The target is pimeloyl-ACP methyl ester carboxylesterase from Actinomycetes.

Target sequence: METFTLIGYSLGTAVAVRAAARHPERVRGLVLTAGLARADNRLRTSLHLWLRLLAQDDRRAFAEFVALTAFAPAMYESFTATELDPLLEDIAASVPPGAPEQAALALTVDTTADLPRITVPTLVIATTEDLLVSPANSRVLADAIPGAAYAELATGHLPMAERPAEWTELITEFLAKHEL

Starting minibinder sequence: GRLEVEQEGINEFAIRDIDNPDAEPSEEALEFILEVVDEFPEFTEEQKEEAKKQYREQFEEAKRRGKKQDQQKIGMIAQPIGPNPIPVPDPNQ

Predicted structure:
């Protein structure tokens, strides 16, 4: 029977948590970045706005809201005026067909009860400048999961874009430390 | 395995295990994650089927890329909630 360490990000952290809590014989370790157990007020309001904009097919307004909440504020300000419009256009053009469905799932998910049942080595990585999924959610995860390690990255909701080397180094070191 | 992020487009990112560049997506990992989706009682049956469809599409996309390196999508700016969990197989299996 194959076993896995699960690397969860954003909504994917809820699936990873459920997997680890319910299937400890299949999950060897857990990494949770920019994660949540249950949507807080900020995320709920953001996702309701996502759903309204996507239902109206207002992809440009959706892209603007996504960029304002997903990028760290300092990173957003680093874009020049001539860079910003093409970036927003590319985001608007790249909205996946399943985005409304993912927003609806994120509004519904609640893995709070699973957290104390997790027994595998766990790393929680908080994205400290994240305006979509507050880093307070990562603190909730780390506090509720027995023995979880807690780390921070000074990024918005996109650590893979903002600090890819630091993000992968945290994960690689964790995997090596626990022989995962 | 040492991990590296590759930007595959303006708003698409993948993770690579540079110590295991020929790794392929695990079908057993997919089936496990699909089983876990069924364990969310707060989801409707329609929501479960949509989540599973997205996981299957991500898996098939990974297979179709044709690269010898294991590439798993880890983020898109237009989908900041994020992709499905990335399984890392046991290196001793």
């Amino acid at each position: 029977m194959e076993t896995f360490t699960l690397i969860g990000y954003s909504l994917g952290t809820a699936v990873a948590v459920r997997a680890a809590a319910r299937h400890p014989e299949r999950v060897r370790g857990l990494v949770l970045t920019a994660g949540l157990a249950r949507a807080d007020n900020r995320l709920r309001t953001s996702l309701h706005l996502w759903l309204r904009l996507l239902a109206q097919d207002d992809r440009r307004a959706f892209a603007e809201f996504v960029a304002l909440t997903a990028f760290a504020p300092a990173m957003y300000e680093s874009f020049t005026a001539t860079e910003l419009d093409p970036l927003l256009e590319d985001i608007a053009a790249s909205v996946p067909p399943g985005a409304p469905e993912q927003a609806a799932l994120a509004l519904t998910v609640d893995t709070t009860a699973d957290l104390p049942r997790i027994t595998v080595p766990t790393l929680v990585i908080a994205t400290t400048e994240d305006l979509l999924v507050s880093p307070a959610n990562s603190r909730v995860l780390a506090d509720a999961i027995p023995g979880a390690a807690y780390a921070e990255l000074a990024t918005g909701h996109l650590p893979m874009a903002e600090r890819p080397a630091e993000w992968t180094e945290l994960i690689t070191e964790f995997l090596a430390k626990h022989e995962l | 395995g040492r991990l590296e992020v590759e930007q595959e487009g303006i708003n698409e990112f993948a993770i690579r295990d540079i110590d295991n560049p020929d790794a392929e997506p695990s079908e057993e990992a997919l089936e496990f994650i699909l089983e876990v989706v069924d364990e969310f009682p707060e989801f409707t049956e329609e929501q479960k089927e949509e989540a599973k469809k997205q996981y299957r599409e991500q898996f098939e996309e990974a297979k179709r890329r044709g690269k010898k390196q294991d590439q798993q999508k880890i983020g898109m700016i237009a989908q900041p909630i994020g992709p499905n969990p990335i399984p890392v197989p046991d290196p001793n299996q």

All structures and binding effects described here are computed, not measured.

Trial 1 makes E28I, M76I and G82R in the starting binder, the first baseline, and together they lower predicted binding. In the binder's first helix, Ile28 still rests against target Glu2 and Phe4, but cannot keep glutamate's salt bridge to target Arg26 or its hydrogen bond to the Glu2 backbone. Binder positions 76, in the third strand, and 82, in a loop, only graze the target before and after. The whole binder also shifts, so blame is hard to assign. The mutations are dropped.

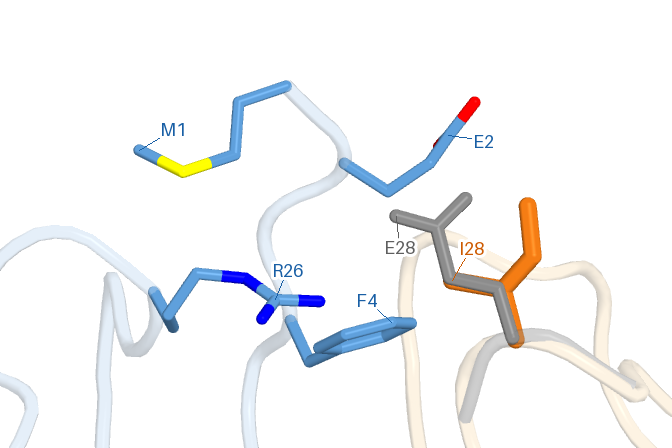
E28I beside target Met1, Glu2, Phe4 and Arg26, with the old side chain in gray, the new one in orange and target residues in blue. Dashes in these pictures mark polar contacts in a single prediction; the text follows the consensus of the predictions, so the two can differ.

Trial 2 pairs P41D with P87F, and modelled binding moves in neither direction. In the binder's fourth strand, Phe87 keeps proline's contact with target Phe4 and extends to Leu6. Loop position 41 stays at the fringe of target Arg18. The added hydrophobic contact brings no net gain in this pairing, and the baseline stands.

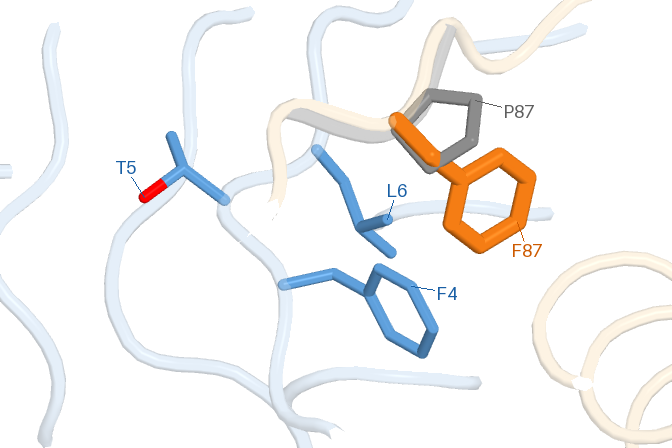
P87F with target Phe4, Thr5 and Leu6.

Trial 3 combines F40W, Q47S and Q54N, with an unfavorable predicted effect. The binder's loop residue Trp40 keeps phenylalanine's contacts with target Val15, Arg18, Val109 and Thr111 and adds Ala14, but neighboring binder Glu39 loses contacts with target Arg18 and His23. In the second helix, Ser47 still touches target Leu105, while the shorter Asn54 loses the hydrogen bond to target Gln102. Either crowding by the indole or the shorter reach could be responsible, and nothing is kept.

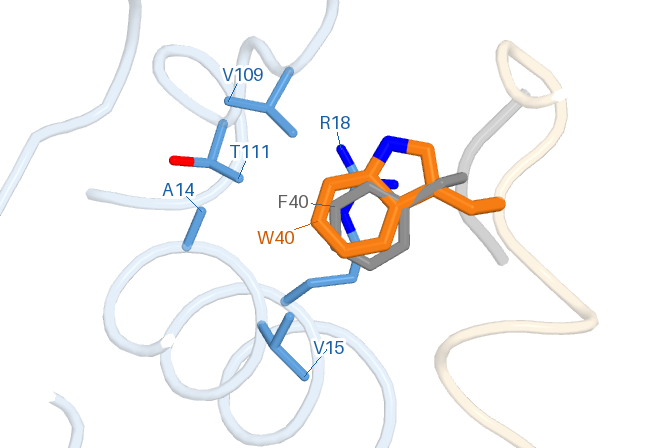
F40W among target Ala14, Val15, Arg18, Val109 and Thr111.

In trial 4, computed affinity following G1N, F32N and F40W turns out far lower. Phe32, in the binder's first helix, lies against target Phe4, Ala19, His23, Arg26 and Val27. The small, polar Asn32 hydrogen-bonds to His23 but gives up Ala19 and Val27. Binder Trp40 again adds target Ala14 while binder Glu39 loses its hold on target Arg18, and the binder's N-terminal residue remains peripheral. Lost nonpolar packing at position 32 is a plausible cause, although the binder also shifts as a whole. The baseline is unchanged.

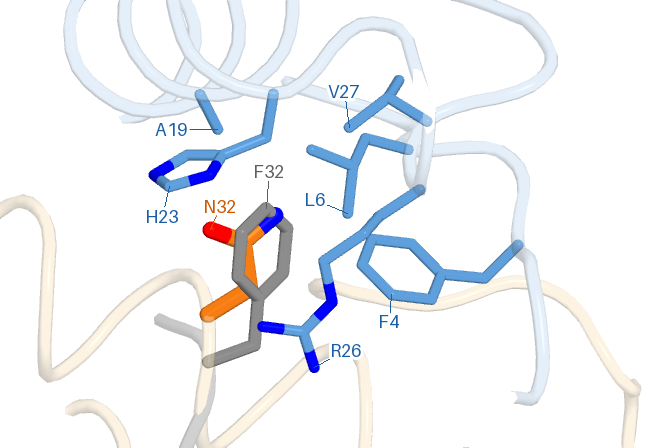
F32N with target Phe4, Leu6, Ala19, His23, Arg26 and Val27.

In trial 5, the variant with G1S, P85V and P87F is predicted to bind more tightly than the baseline. Val85 keeps proline's contacts with target Gly12, Val15 and Ala16, and both it and Phe87 now reach target Leu6. These binder residues sit in the fourth strand, which pairs with the target's backbone at Thr5 and Ile7. Valine and phenylalanine generally suit a strand better than proline, which lacks a backbone NH. Binder Ser1 only brushes target Thr172 and Leu175. Since P87F gave no gain alongside P41D, P85V or the combination may matter, but neither is isolated. All three mutations enter the baseline.

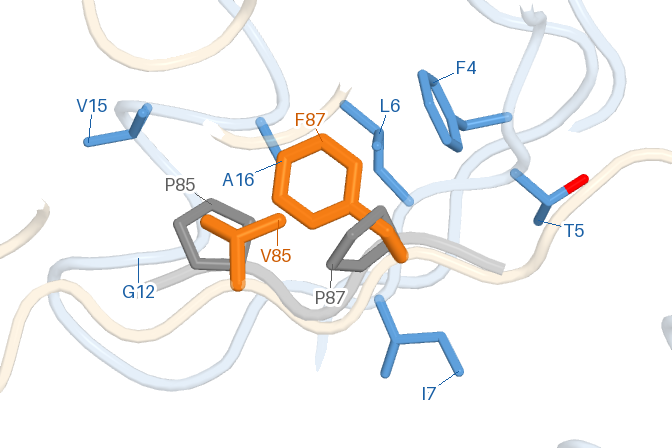
P85V and P87F with target Phe4, Thr5, Leu6, Ile7, Gly12, Val15 and Ala16.

In trial 6, F13M, F43Y and Q93T lower expected binding. In the binder's second strand, Met13 leaves target Met160 and Ala161, where the ring sat, for Trp167, and binder Leu3 loses its backbone hydrogen bonds to target Thr168 and Thr172. Loop residue Tyr43 preserves the contacts with target Leu105, Thr108 and Val109, while the binder's terminal Thr93 lets go of target Glu2. The rearrangement around the first two strands may explain the loss. The set is discarded.

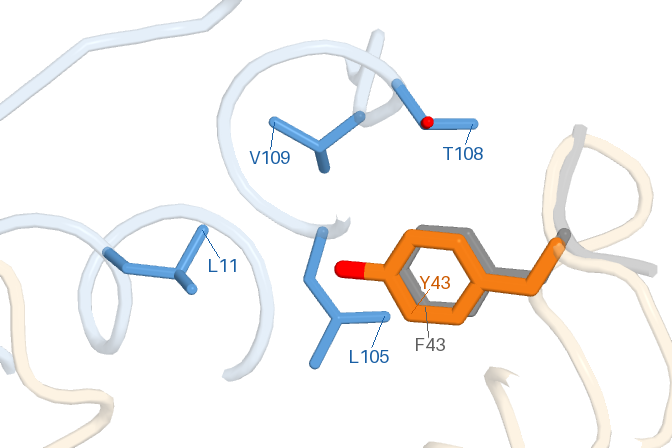
F43Y near target Leu11, Leu105, Thr108 and Val109.

Trial 7 brings E28Q and P80T, with no real movement in predicted binding. Binder Gln28 keeps the hydrogen bond to the backbone of target Glu2 while removing a close pairing of negative charges. In the loop before the fourth strand, Thr80 retains the backbone hydrogen bond to target Ser10 but trades target Trp50, Val66 and His157 for Leu158. These changes may offset each other or simply matter little, and neither mutation is carried forward.

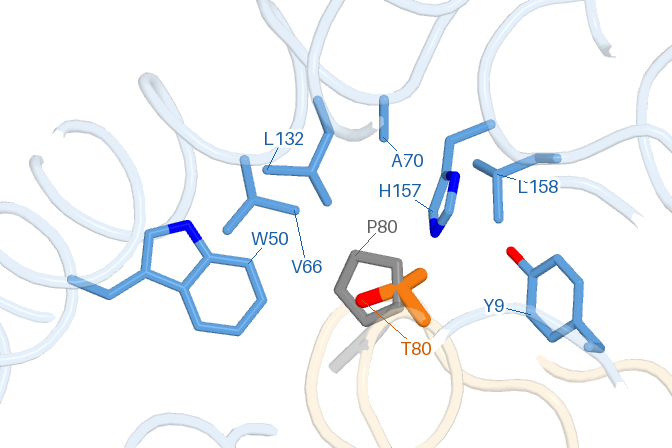
P80T with target Tyr9, Trp50, Val66, Ala70, Leu132, His157 and Leu158.

For trial 8, the computed effect of E28H and I86S is essentially null. Binder His28 still touches target Glu2, without the hydrogen bond or the charge repulsion. Binder Ser86 loses isoleucine's packing against target Ile7 but keeps the backbone hydrogen bond to it, suggesting that strand pairing matters more here than the side chain. The baseline stays.

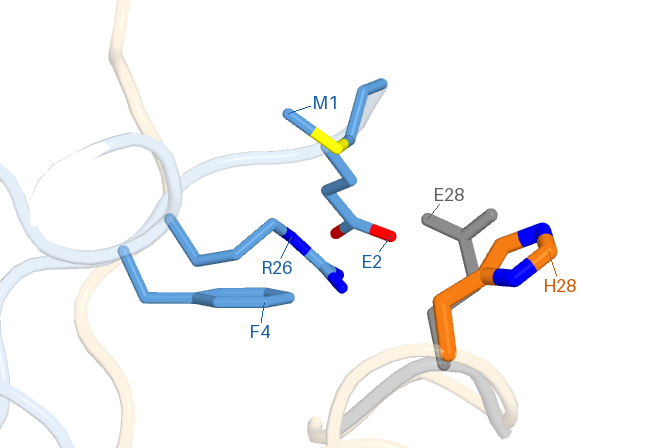
E28H beside target Met1, Glu2, Phe4 and Arg26.

In trial 9, predicted affinity after N11L, E28D and F32Y comes out far lower. The binder's loop residue Asn11 hydrogen-bonds to target Ser94 and the Asp90 backbone, whereas Leu11 cannot and lies against target Met160. Binder Asp28 keeps the contacts with target Glu2 and forms a salt bridge to Arg26. Binder Tyr32 gains target Phe4 and a hydrogen bond to the Ala19 backbone, but loses packing against Ala19 and Val27, as Asn32 did. This patch seems to disfavor polar groups, though other mutations accompany both tests. None is retained.

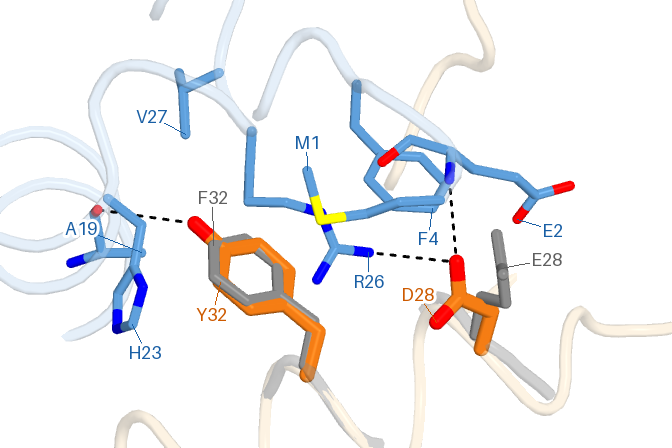
F32Y and E28D with target Met1, Glu2, Phe4, Ala19, His23, Arg26 and Val27.

In trial 10, the complex carrying D70G and Q79N is modelled as tighter than the baseline. Both sit in binder loops, and position 70 has no lasting target contact in either form. The shorter Asn79 keeps target Pro96 and the hydrogen bond to Gln102 but releases Ala99. Nearby, binder Asn84 gains a backbone hydrogen bond with target Tyr9, extending the strand pairing. That bond also appeared in trials 7 and 9 without a gain, so the contacts do not fully explain the result. Both mutations join the baseline.

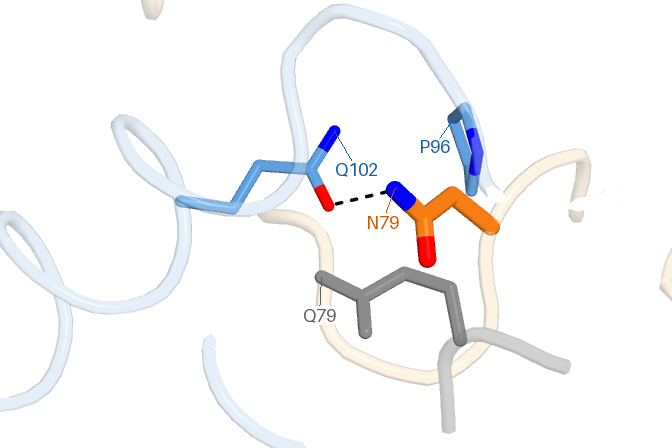
Q79N with target Pro96 and Gln102, the old binder overlaid on the new pose.

In trial 11, I10F and E12R keep predicted binding steady. The binder's loop residue Phe10 touches target Ile91 just as isoleucine does. Position 12, in the second strand, makes no stable target contact with either charge, which may be why the reversal is tolerated. Neither is adopted.

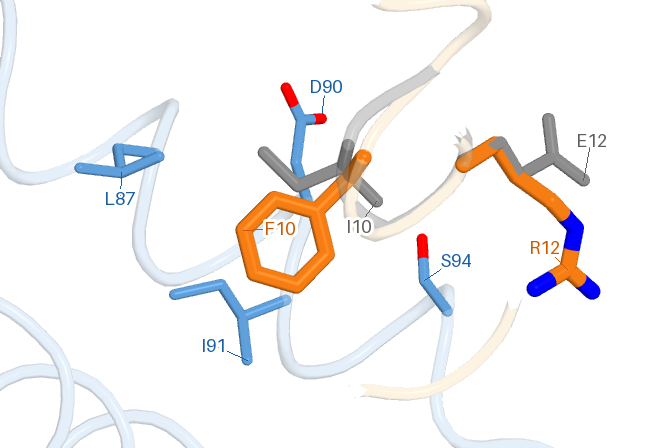
I10F and E12R with target Leu87, Asp90, Ile91 and Ser94.

Trial 12 makes S1G, I10N and P83L, and computed binding goes neither up nor down. Binder loop residue Leu83 keeps proline's contact with target Leu11 and adds Leu105. Binder Asn10 gives up target Ile91 and only skims Asp90, while position 1 remains marginal. One hydrophobic contact may compensate for the other, and the baseline holds.

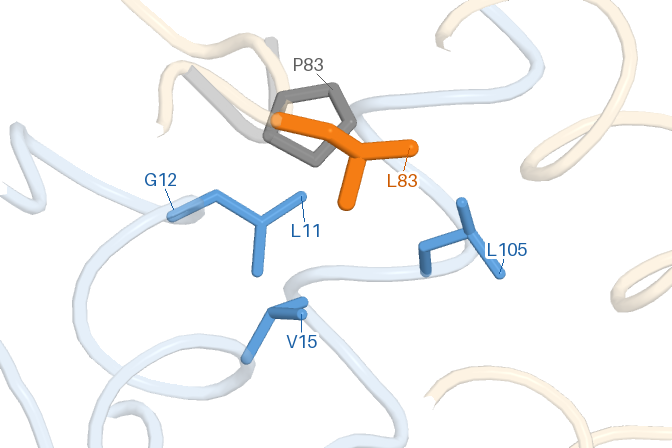
P83L among target Leu11, Gly12, Val15 and Leu105.

Trial 13 pairs I10F with F59Y, and the expected effect on binding is neutral. This time binder Phe10 spreads beyond target Ile91 to Leu87 and Asp90, while position 59, in the second helix, stays out of the interface. With both smaller and larger residues tolerated, position 10 appears to contribute little. The pair is not kept.

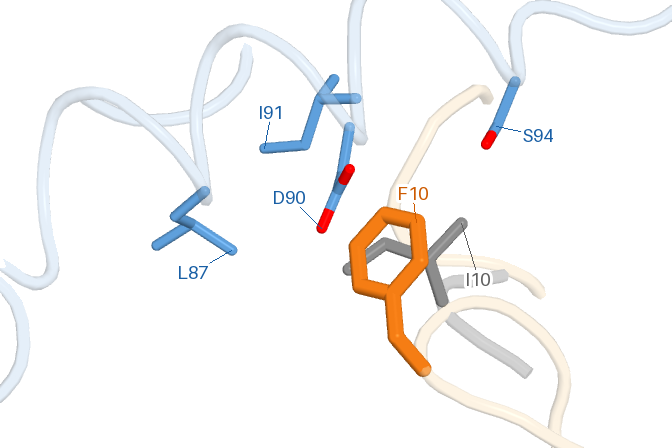
I10F beside target Leu87, Asp90, Ile91 and Ser94.

In trial 14, modelled affinity following E42D and I86V turns out about unchanged. The binder's shorter loop residue Asp42 loses the salt bridge to target Arg18, the hydrogen bond to the Asp110 backbone and most packing against Thr108 and Val109. Such polar contacts may be worth little where water competes for them. Binder Val86, like Ser86, loses packing against target Ile7 but keeps the backbone pairing. The baseline remains.

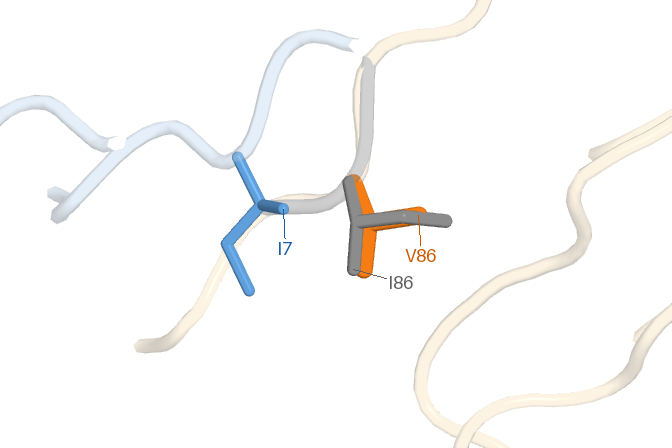
I86V next to target Ile7.

In trial 15, the variant with E28Y and I77M is predicted to bind about as tightly as the baseline. Binder Tyr28 retains only packing against target Glu2, shedding the hydrogen bond, the Met1 contact and the Arg26 salt bridge along with the repulsion. In the third strand, Met77 keeps target Tyr9 and adds Trp167. Glutamate's attraction and repulsion at position 28 may roughly cancel, which would point to the accompanying mutations in trials 1 and 9. Neither change is taken up.

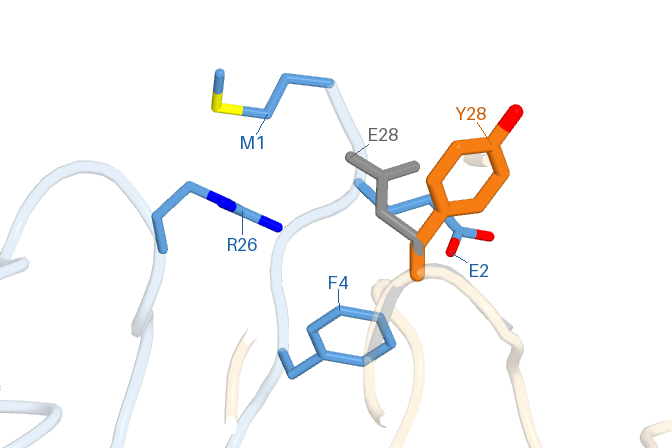
E28Y with target Met1, Glu2, Phe4 and Arg26.

In trial 16, L3G, E39L and F43L sharply lower predicted binding. In the binder's first strand, Gly3 loses leucine's packing against target Leu175 and the backbone hydrogen bond to Thr172, and binder Val5 comes away from target Met160 and Pro164. Flexible glycine may loosen the whole strand. Binder Leu39 exchanges its hydrogen bond and packing with target His23 for packing against Arg18 and Arg22, and binder Leu43 no longer reaches target Val109. Any of these could contribute, and all are dropped.

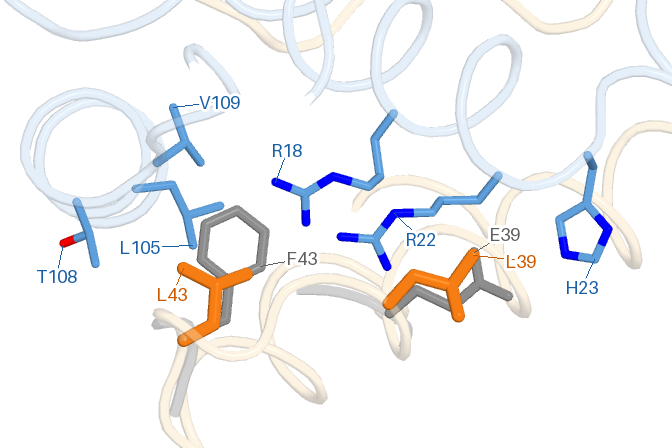
E39L and F43L with target Arg18, Arg22, His23, Leu105, Thr108 and Val109.

Trial 17 makes F13Q and F40L, and computed binding moves steeply downward. The binder's polar Gln13 loses the ring's contacts with target Leu158, Met160 and Ala161, and the first strand loses contacts too, as it did with Met13. Binder Leu40 keeps target Arg18 but falls short of Val15, Val109 and Thr111. Uncovering these largely nonpolar patches probably explains the drop, though their shares cannot be separated. Both mutations are rejected.

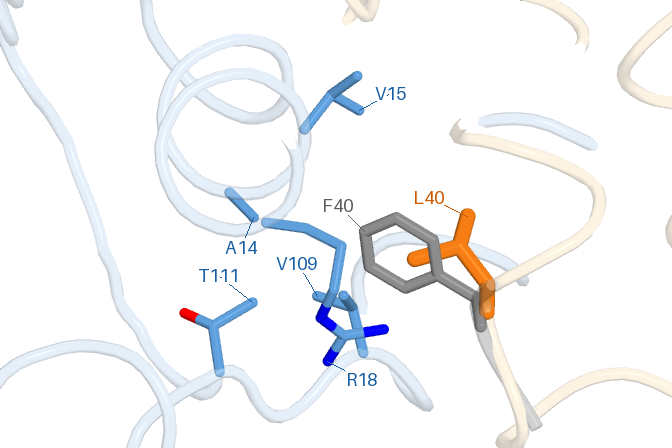
F40L among target Ala14, Val15, Arg18, Val109 and Thr111.

The best design is the baseline set in trial 10, carrying G1S, D70G, Q79N, P85V and P87F. It is predicted to bind far better than the start, with a confidently modelled interface.

Final sequence: SRLEVEQEGINEFAIRDIDNPDAEPSEEALEFILEVVDEFPEFTEEQKEEAKKQYREQFEEAKRRGKKQGQQKIGMIANPIGPNVIFVPDPNQ

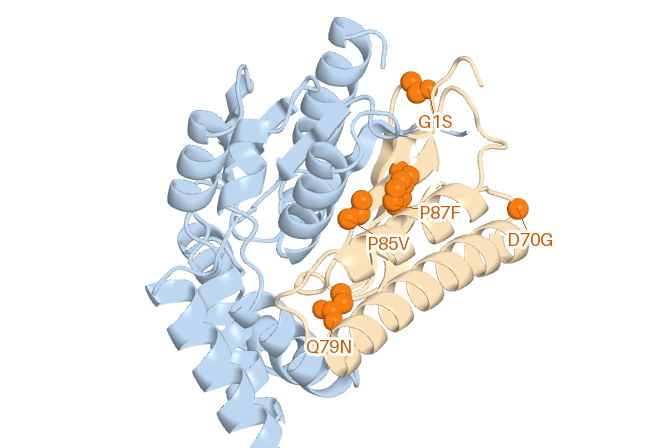
The whole final complex, with the target in pale blue, the binder in pale orange and side chains that differ from the start as orange spheres.

The predictions favor a binder whose residues 84 to 90 pair with the target's backbone from Tyr9 to Thr3, with hydrophobic strand formers in place of proline at 85 and 87, facing target Leu6. They also favor binder Gly70 and Asn79, tested only together. Phenylalanine appears preferred at binder position 13 against target Met160 and Ala161, at 32 against target Ala19 and Val27, and at 40 against target Val15 and Val109. Binder Leu3 and an aromatic ring at 43 look worth keeping for packing, as do Glu39 and Gln54 for their hydrogen bonds to target His23 and Gln102, though all this evidence comes from combined mutations. Binder positions 10, 28, 42 and 86 tolerate substitutions, and extra contacts alone do not assure a predicted gain. The changes to avoid are polar groups at 32, loss of the ring at 13, tryptophan or leucine at 40, and glycine at 3.